Fitting a helical minibinder to Mini-ribonuclease 3

The surface of Mini-ribonuclease 3 from Pumilibacter mixes nonpolar, acidic and basic side chains. Covering nonpolar groups releases water favorably, but burying a charge is costly unless a partner replaces the water it loses. A 65-residue minibinder had to satisfy both demands at once.

Target sequence: MICENVNAFNSVTLAYIGDAVFSLYVRTRIALSAQYRTAELNSRVNKYVKATAQSAMLEKISALLTEEEADVVRRGRNCHTPAKAKNTGLMDYKRATALEALFGWLYLKGDTERLERLEALCMEAIQ

Starting binder: GVASIIRTIIVILAEDFIEMVASKKFAGDEEDLYLMERRYERARAILKQNGLDDLADKLDKAYNQ

Predicted starting complex, target first:
């Protein structure tokens, strides 16, 4: 799907979609590497989709972002934070949300090649 | 339009999440439980932002049982 006015969506919506997008990518990569029982597959996927991991991923790819992508990240970092986020650390939550918003933005924009490149770099960043 | 498609995606993802939560008992370390809580809070917020309060109520019931 291609959306010509993807910048009209708020960061919570973008991050909501981006969580699903990145989770699918990660699950696919791990499932193609070996056969795992469902619980072990989920455990391995969670290593990449938890807030602390995504915060580190964002830091590692920050220098590679275009100006437009960096704007998406900045908006995502600044969106509303739920009260319970204090348990994970506010910065990690905000940075993880920003990364997910970037993935959702690229997905809705239809920039499949750029999305896959950044996803791959993110997984490599925490191996 | 695009806004209508995005709303449909929001509904589909939320219904899938609600079904998963209602049908399975989650066990894991603290980070696994925190990931589920993060997803719950975000799904709830986006449902309310889009006027989907009935679906948000279903989510609350499934998650807090």
């Amino acid at each position: 799907m291609i959306c010509e006015n993807v910048n009209a969506f708020n960061s919570v919506t973008l991050a909501y979609i981006g969580d699903a997008v990145f989770s699918l990518y990660v699950r696919t990569r791990i499932a193609l590497s070996a056969q795992y029982r469902t619980a072990e597959l989920n455990s391995r996927v969670n290593k990449y989709v938890k807030a602390t991991a995504q915060s580190a991923m964002l830091e590692k790819i920050s220098a590679l972002l275009t100006e437009e992508e960096a704007d998406v990240v900045r908006r995502g970092r600044n969106c509303h934070t739920p009260a319970k986020a204090k348990n994970t650390g506010l910065m990690d939550y905000k940075r993880a949300t920003a990364l997910e918003a970037l993935f959702g933005w690229l997905y809705l924009k239809g920039d499949t090649e750029r999305l896959e490149r950044l996803e791959a770099l993110c997984m490599e960043a925490i191996q | 339009g695009v806004a209508s498609i995005i709303r449909t995606i929001i509904v589909i993802l939320a219904e899938d999440f609600i079904e998963m939560v209602a049908s399975k008992k989650f066990a894991g370390d603290e980070e696994d439980l925190y990931l589920m809580e993060r997803r719950y809070e975000r799904a709830r917020a986006i449902l309310k932002q889009n006027g989907l309060d009935d679906l948000a109520d279903k989510l609350d019931k499934a998650y807090n049982q």

All structures and binding outcomes described here came from computation, and none was measured. Each step altered the parent sequence, meaning the best design so far. The starting binder had no reliably modelled position on the target.

The first step, R42N, was predicted to diminish binding. It replaced a long cation in the binder's second helix with a short, neutral amide. Neither version docked convincingly, so contacts could not explain the difference.

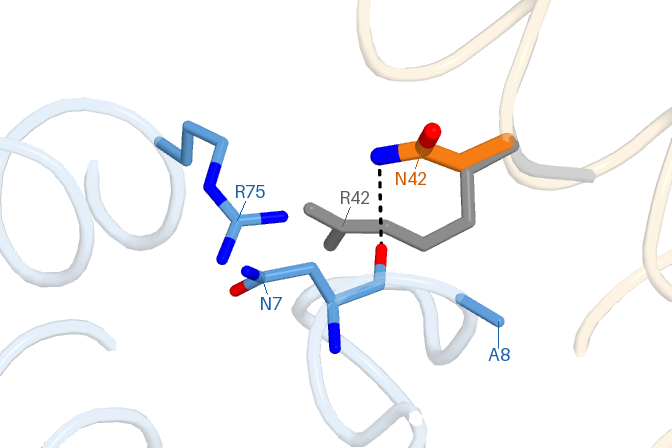
R42N near target N7, A8 and R75, with the old binder laid onto the new pose, the old side chain gray, the new one orange and target residues blue. In every panel, a dashed line is a polar contact in that particular model; only those that persist from model to model count as bonds in the text.

With I6V and R42K together, predicted affinity fell. Valine shortened a nonpolar side chain in the first helix, while lysine kept the charge at 42 without the guanidinium group. Placement remained uncertain, and neither substitution could be singled out.

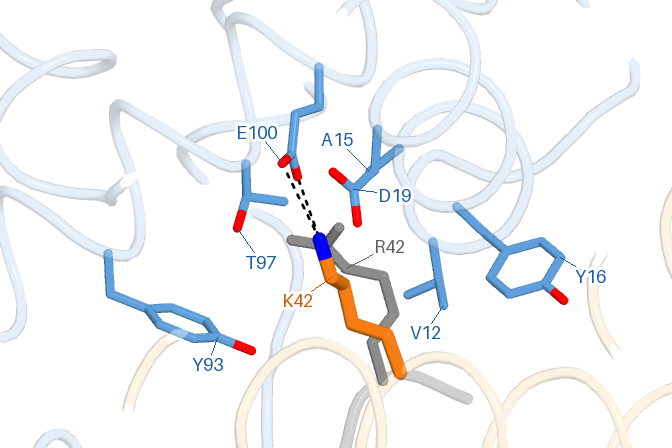
R42K with target V12, A15, Y16, D19, Y93, T97 and E100.

L35I had a negative predicted effect. It moved a side-chain branch closer to the backbone of the second helix, but yielded no dependable complex to interpret.

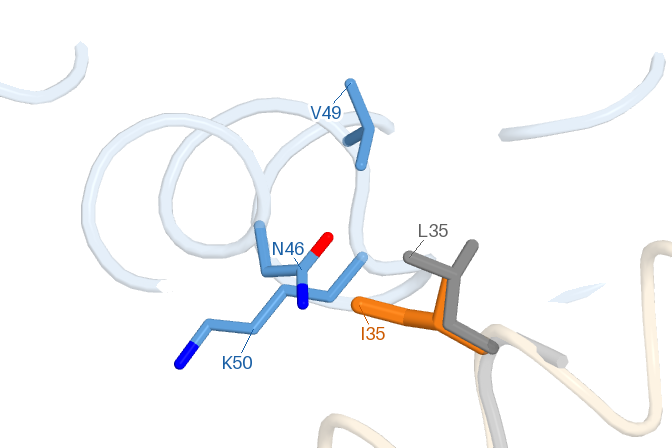
L35I with target N46, V49 and K50.

E37D was expected to reduce affinity. The acid in the second helix became one methylene shorter, and the binder still lacked a defined position. The starting sequence remained the parent.

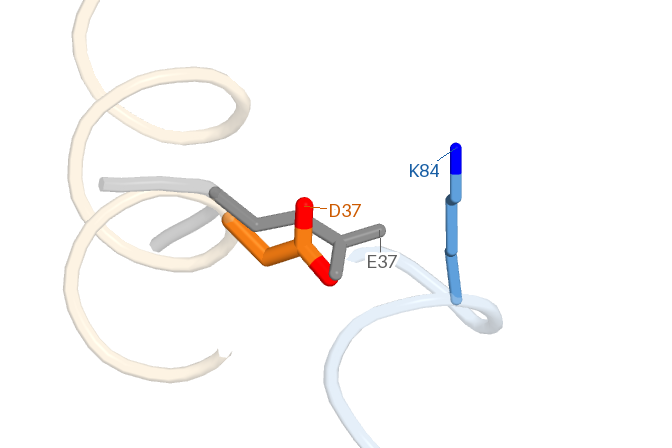
E37D with target K84.

Combining E31D with L35I was predicted to boost binding. A defined interface appeared, in which binder D31 formed salt bridges with target K47 and K50 and rested against K50. Binder I35 lay against target N46, V49 and K50. Since L35I alone had been unfavorable, the shorter acid probably mattered, although E31D was never tested by itself. Both substitutions entered the parent sequence.

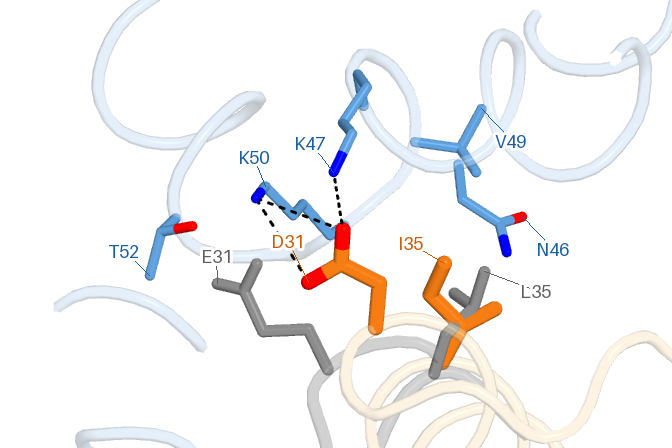
E31D and L35I with target N46, K47, V49, K50 and T52.

Predicted affinity fell sharply with D29H and A43L. In the parent, the loop residue D29 had only grazed target S43 and N46, and A43 in the second helix had brushed target Y16. The variant no longer docked reliably. Leucine may have crowded the tyrosine, or the loop may have needed its acid.

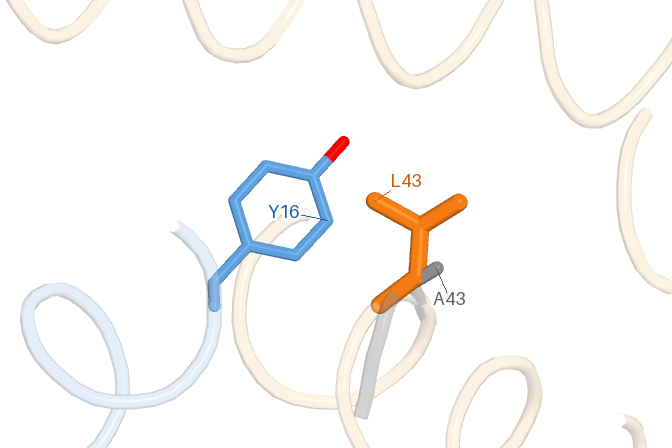
A43L with target Y16.

I35Q with A43R was expected to reduce affinity greatly, and left no well-defined complex. Glutamine put a polar amide where isoleucine had met target N46, V49 and K50, while arginine added bulk and charge beside target Y16. Both enlargements of A43 were consistent with limited room there, but each had come with another substitution.

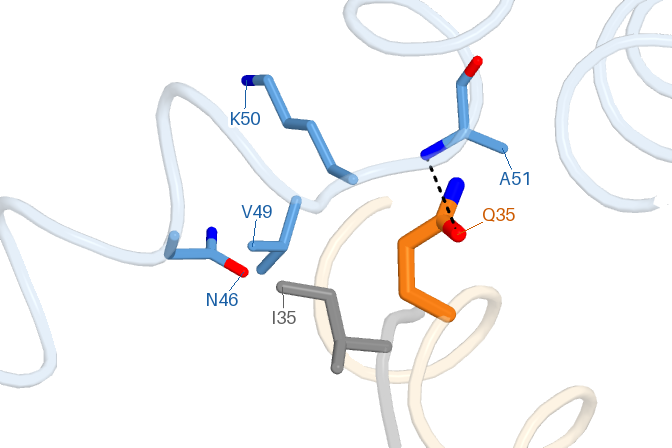
I35Q with target N46, V49, K50 and A51.

R38M had a strongly negative predicted effect. Binder R38, in the second helix, had formed a salt bridge with target E100, hydrogen-bonded to Q54 and the V49 backbone, and lain against A51 and Y93. Methionine offered a long nonpolar chain but neither charge nor hydrogen-bond donors. The loss of reliable docking suggested that packing alone was insufficient here.

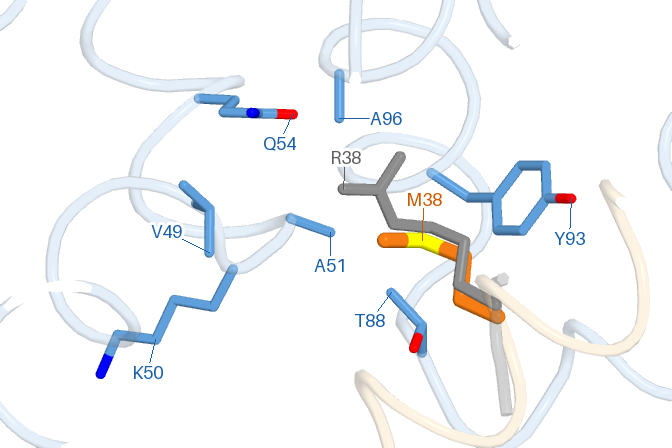
R38M, with the variant laid onto the earlier design's pose, among target V49, K50, A51, Q54, T88, Y93 and A96.

I10L and Q49E together were predicted to diminish binding severely. Binder I10, in the first helix, had touched target Y16 and hydrogen-bonded to it through the backbone, while binder Q49 had hydrogen-bonded to target N10. Leucine changed the packing shape, and glutamate replaced an amide with a charge. Either could account for the variant's uncertain placement.

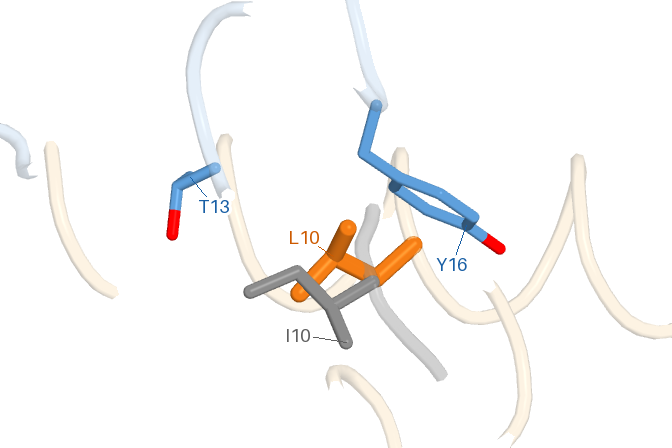
I10L with target T13 and Y16.

V2S was expected to enhance affinity greatly. Near the start of the first helix, valine had contacted target C3 and F9, whereas serine kept only C3. Elsewhere, binder I9 gained packing against target I17, and A43 settled against target Y16. Binder R38 exchanged its hydrogen bonds to target V49 and Q54 for one to T97, and binder I10 lost its backbone bond to Y16. A small polar residue may have suited the helix end and let the binder reseat, since the local contacts alone did not explain the gain. S2 was carried forward.

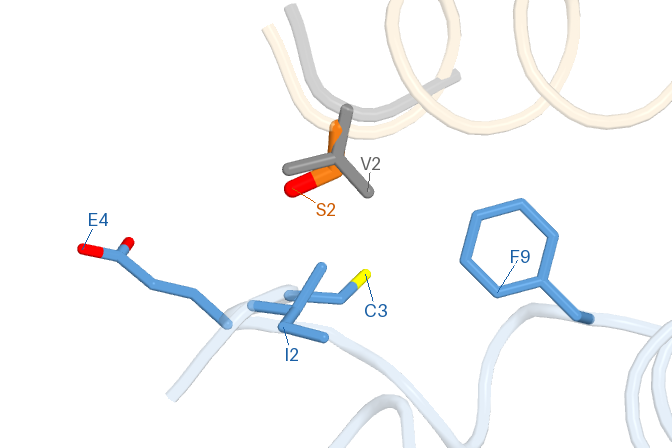
V2S with target I2, C3, E4 and F9.

With R39N, predicted affinity dropped steeply and the binding position became uncertain. Arginine had reached from the second helix to form a salt bridge with target D19 and a hydrogen bond with S23. Asparagine lacked the charge and probably the reach to replace it.

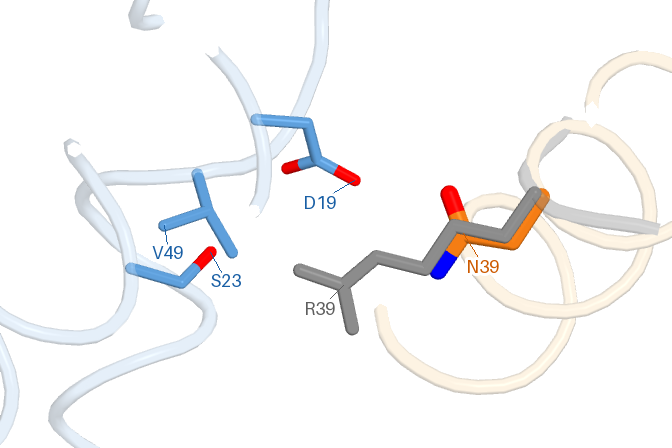
R39N, with the variant laid onto the earlier design's pose, near target D19, S23 and V49.

The predicted effect of I6Y with E37Q was strongly negative, and no dependable complex remained. Binder I6 had nestled among target F9, I17 and L108, a nonpolar patch that might not accommodate a large phenolic ring. Binder E37 had hydrogen-bonded to target N87, which glutamine could in principle also do. That made tyrosine the likelier cause, though it was not isolated.

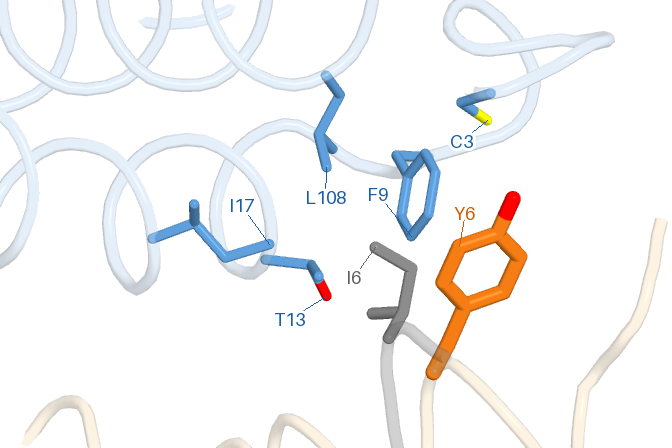
I6Y with target C3, F9, T13, I17 and L108.

R38T with R42D was predicted to diminish binding drastically. Both arginines had formed salt bridges with target E100. R38 had also contacted target Y93 and T97, while R42 had stretched across target V12, A15 and Y16 and hydrogen-bonded to the A15 backbone. Removing both cations and bringing an acid toward E100 plausibly explained why docking became unreliable.

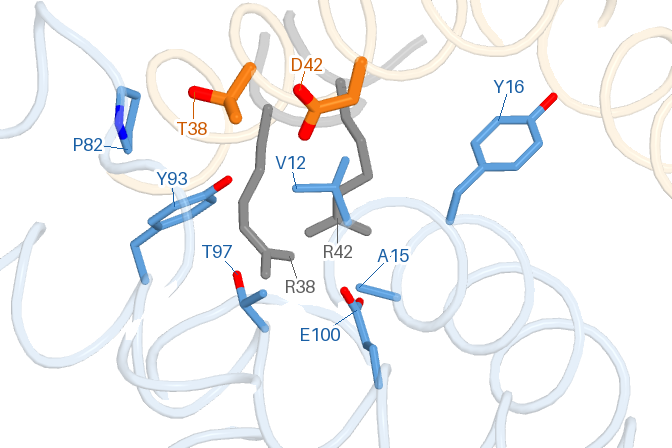
R38T and R42D with target V12, A15, Y16, P82, Y93, T97 and E100.

I46A was expected to reduce affinity substantially. Isoleucine in the second helix had covered target V12, T13 and Y16, but alanine reached only Y16. The binder stayed docked, although R38 returned to its earlier hydrogen-bond partners and R42 lost its bond to the target A15 backbone. The lost nonpolar bulk had apparently both filled this surface and positioned the helix.

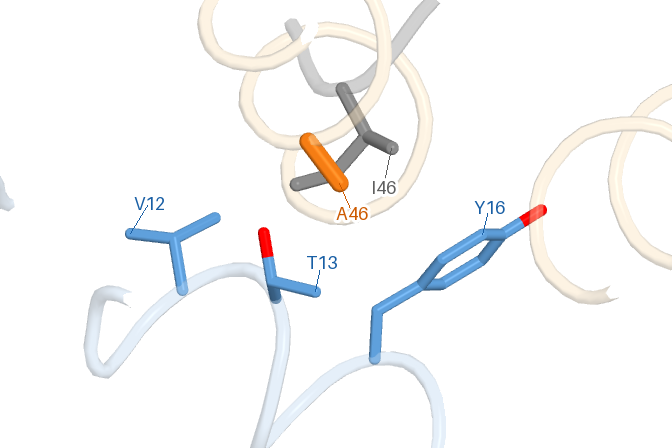
I46A with target V12, T13 and Y16.

Predicted affinity fell markedly with I10E and A14Y, and the complex became ill-defined. Binder I10 had leaned on target Y16, and the backbone of binder A14 had hydrogen-bonded to the same residue. A carboxylate against the ring, a bulky tyrosine beside it, or both could have disrupted the fit.

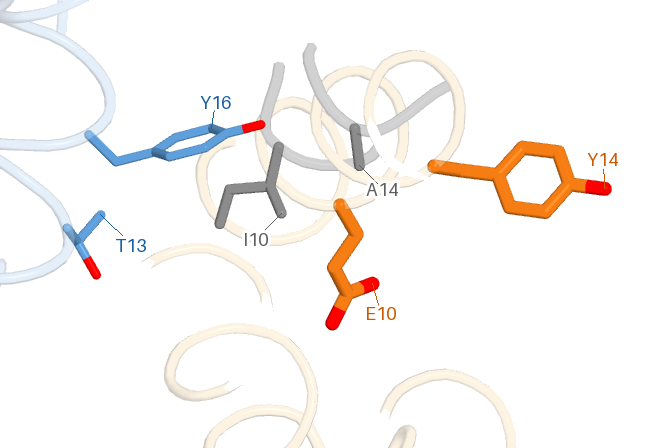
I10E and A14Y with target T13 and Y16.

D31Y had a large negative predicted effect. Aspartate had packed and formed a salt bridge with target K50, whereas tyrosine made no persistent contact. Binder I9 also lost target I17, and the hydrogen bonds of binder I10, R38 and R42 rearranged. The charge pair therefore seemed to help seat the wider interface.

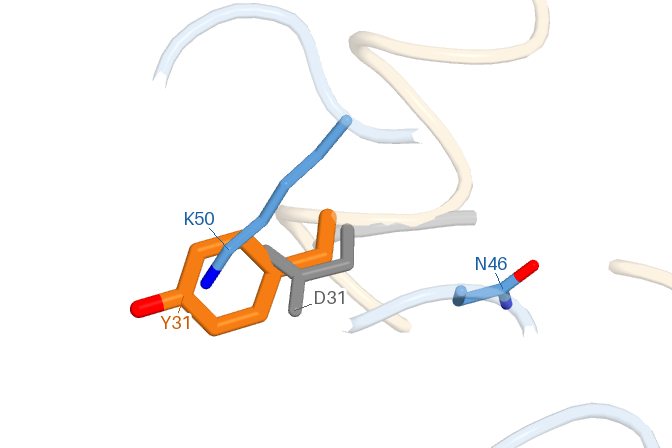
D31Y with target N46 and K50.

L13I was predicted to boost binding. Leucine in the first helix had contacted target Y16 and A20, and isoleucine kept both while adding I17. Binder I10 regained its backbone bond to Y16, although binder E37 and R42 lost hydrogen bonds to target N87 and A15, respectively. The altered branching probably fitted this nonpolar surface more closely, and I13 joined the parent sequence.

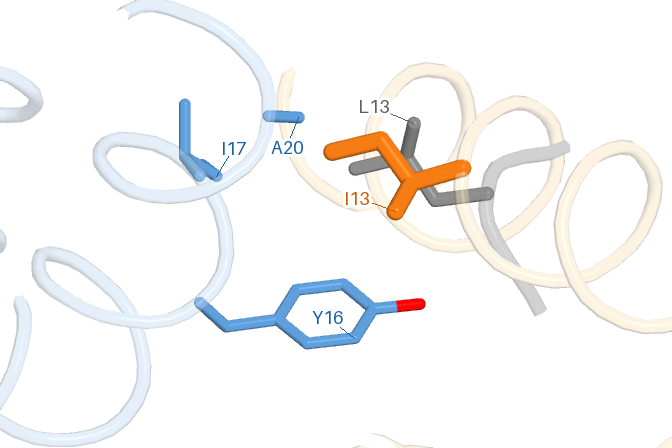
L13I with target Y16, I17 and A20.

D31E with R39K was expected to reduce affinity sharply, despite conserving both charges. Glutamate retained the packing and salt bridge with target K50. Lysine retained the salt bridge with target D19 but lost arginine's hydrogen bond to S23. That missing bond or the longer acid could have contributed, but the contacts did not fully explain so large a change.

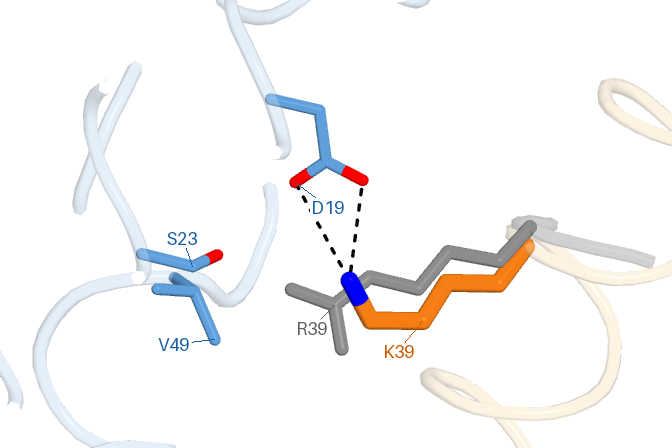
R39K with target D19, S23 and V49.

The best design carried V2S, L13I, E31D and L35I. It had a confidently modelled interface and was predicted to bind far better than the starting binder.

Final binder: GSASIIRTIIVIIAEDFIEMVASKKFAGDEDDLYIMERRYERARAILKQNGLDDLADKLDKAYNQ

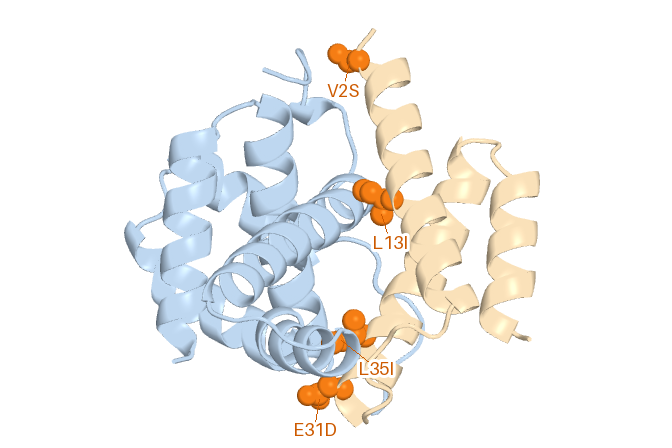
The whole final complex, with the target pale blue, the binder pale orange and side chains that differ from the start shown as orange spheres.

For this target, the predictions favored branched nonpolar side chains around a charged center. Binder isoleucines 6, 9, 10, 13 and 46 covered the patch formed by target F9, V12, T13, Y16, I17, A20 and L108, with alanines at 14 and 43 close to Y16. Arginines at binder 38, 39 and 42 met target D19 and E100, supplying reach, charge and hydrogen-bond donors. Aspartate at binder 31 paired with target K50 beside binder I35, and serine was preferred to valine at binder 2, where it finally hydrogen-bonded to the target E4 backbone.

The predictions argued against removing the charges at 31, 38 or 39, or shrinking I46 to alanine. Less certainly, because the substitutions came in pairs, they disfavored bulky residues at 6, 14 and 43, polar ones at 10 and 35, and an acid at 42. Even keeping the charges did not guarantee that predicted affinity would hold, so side-chain length and shape also appeared to matter.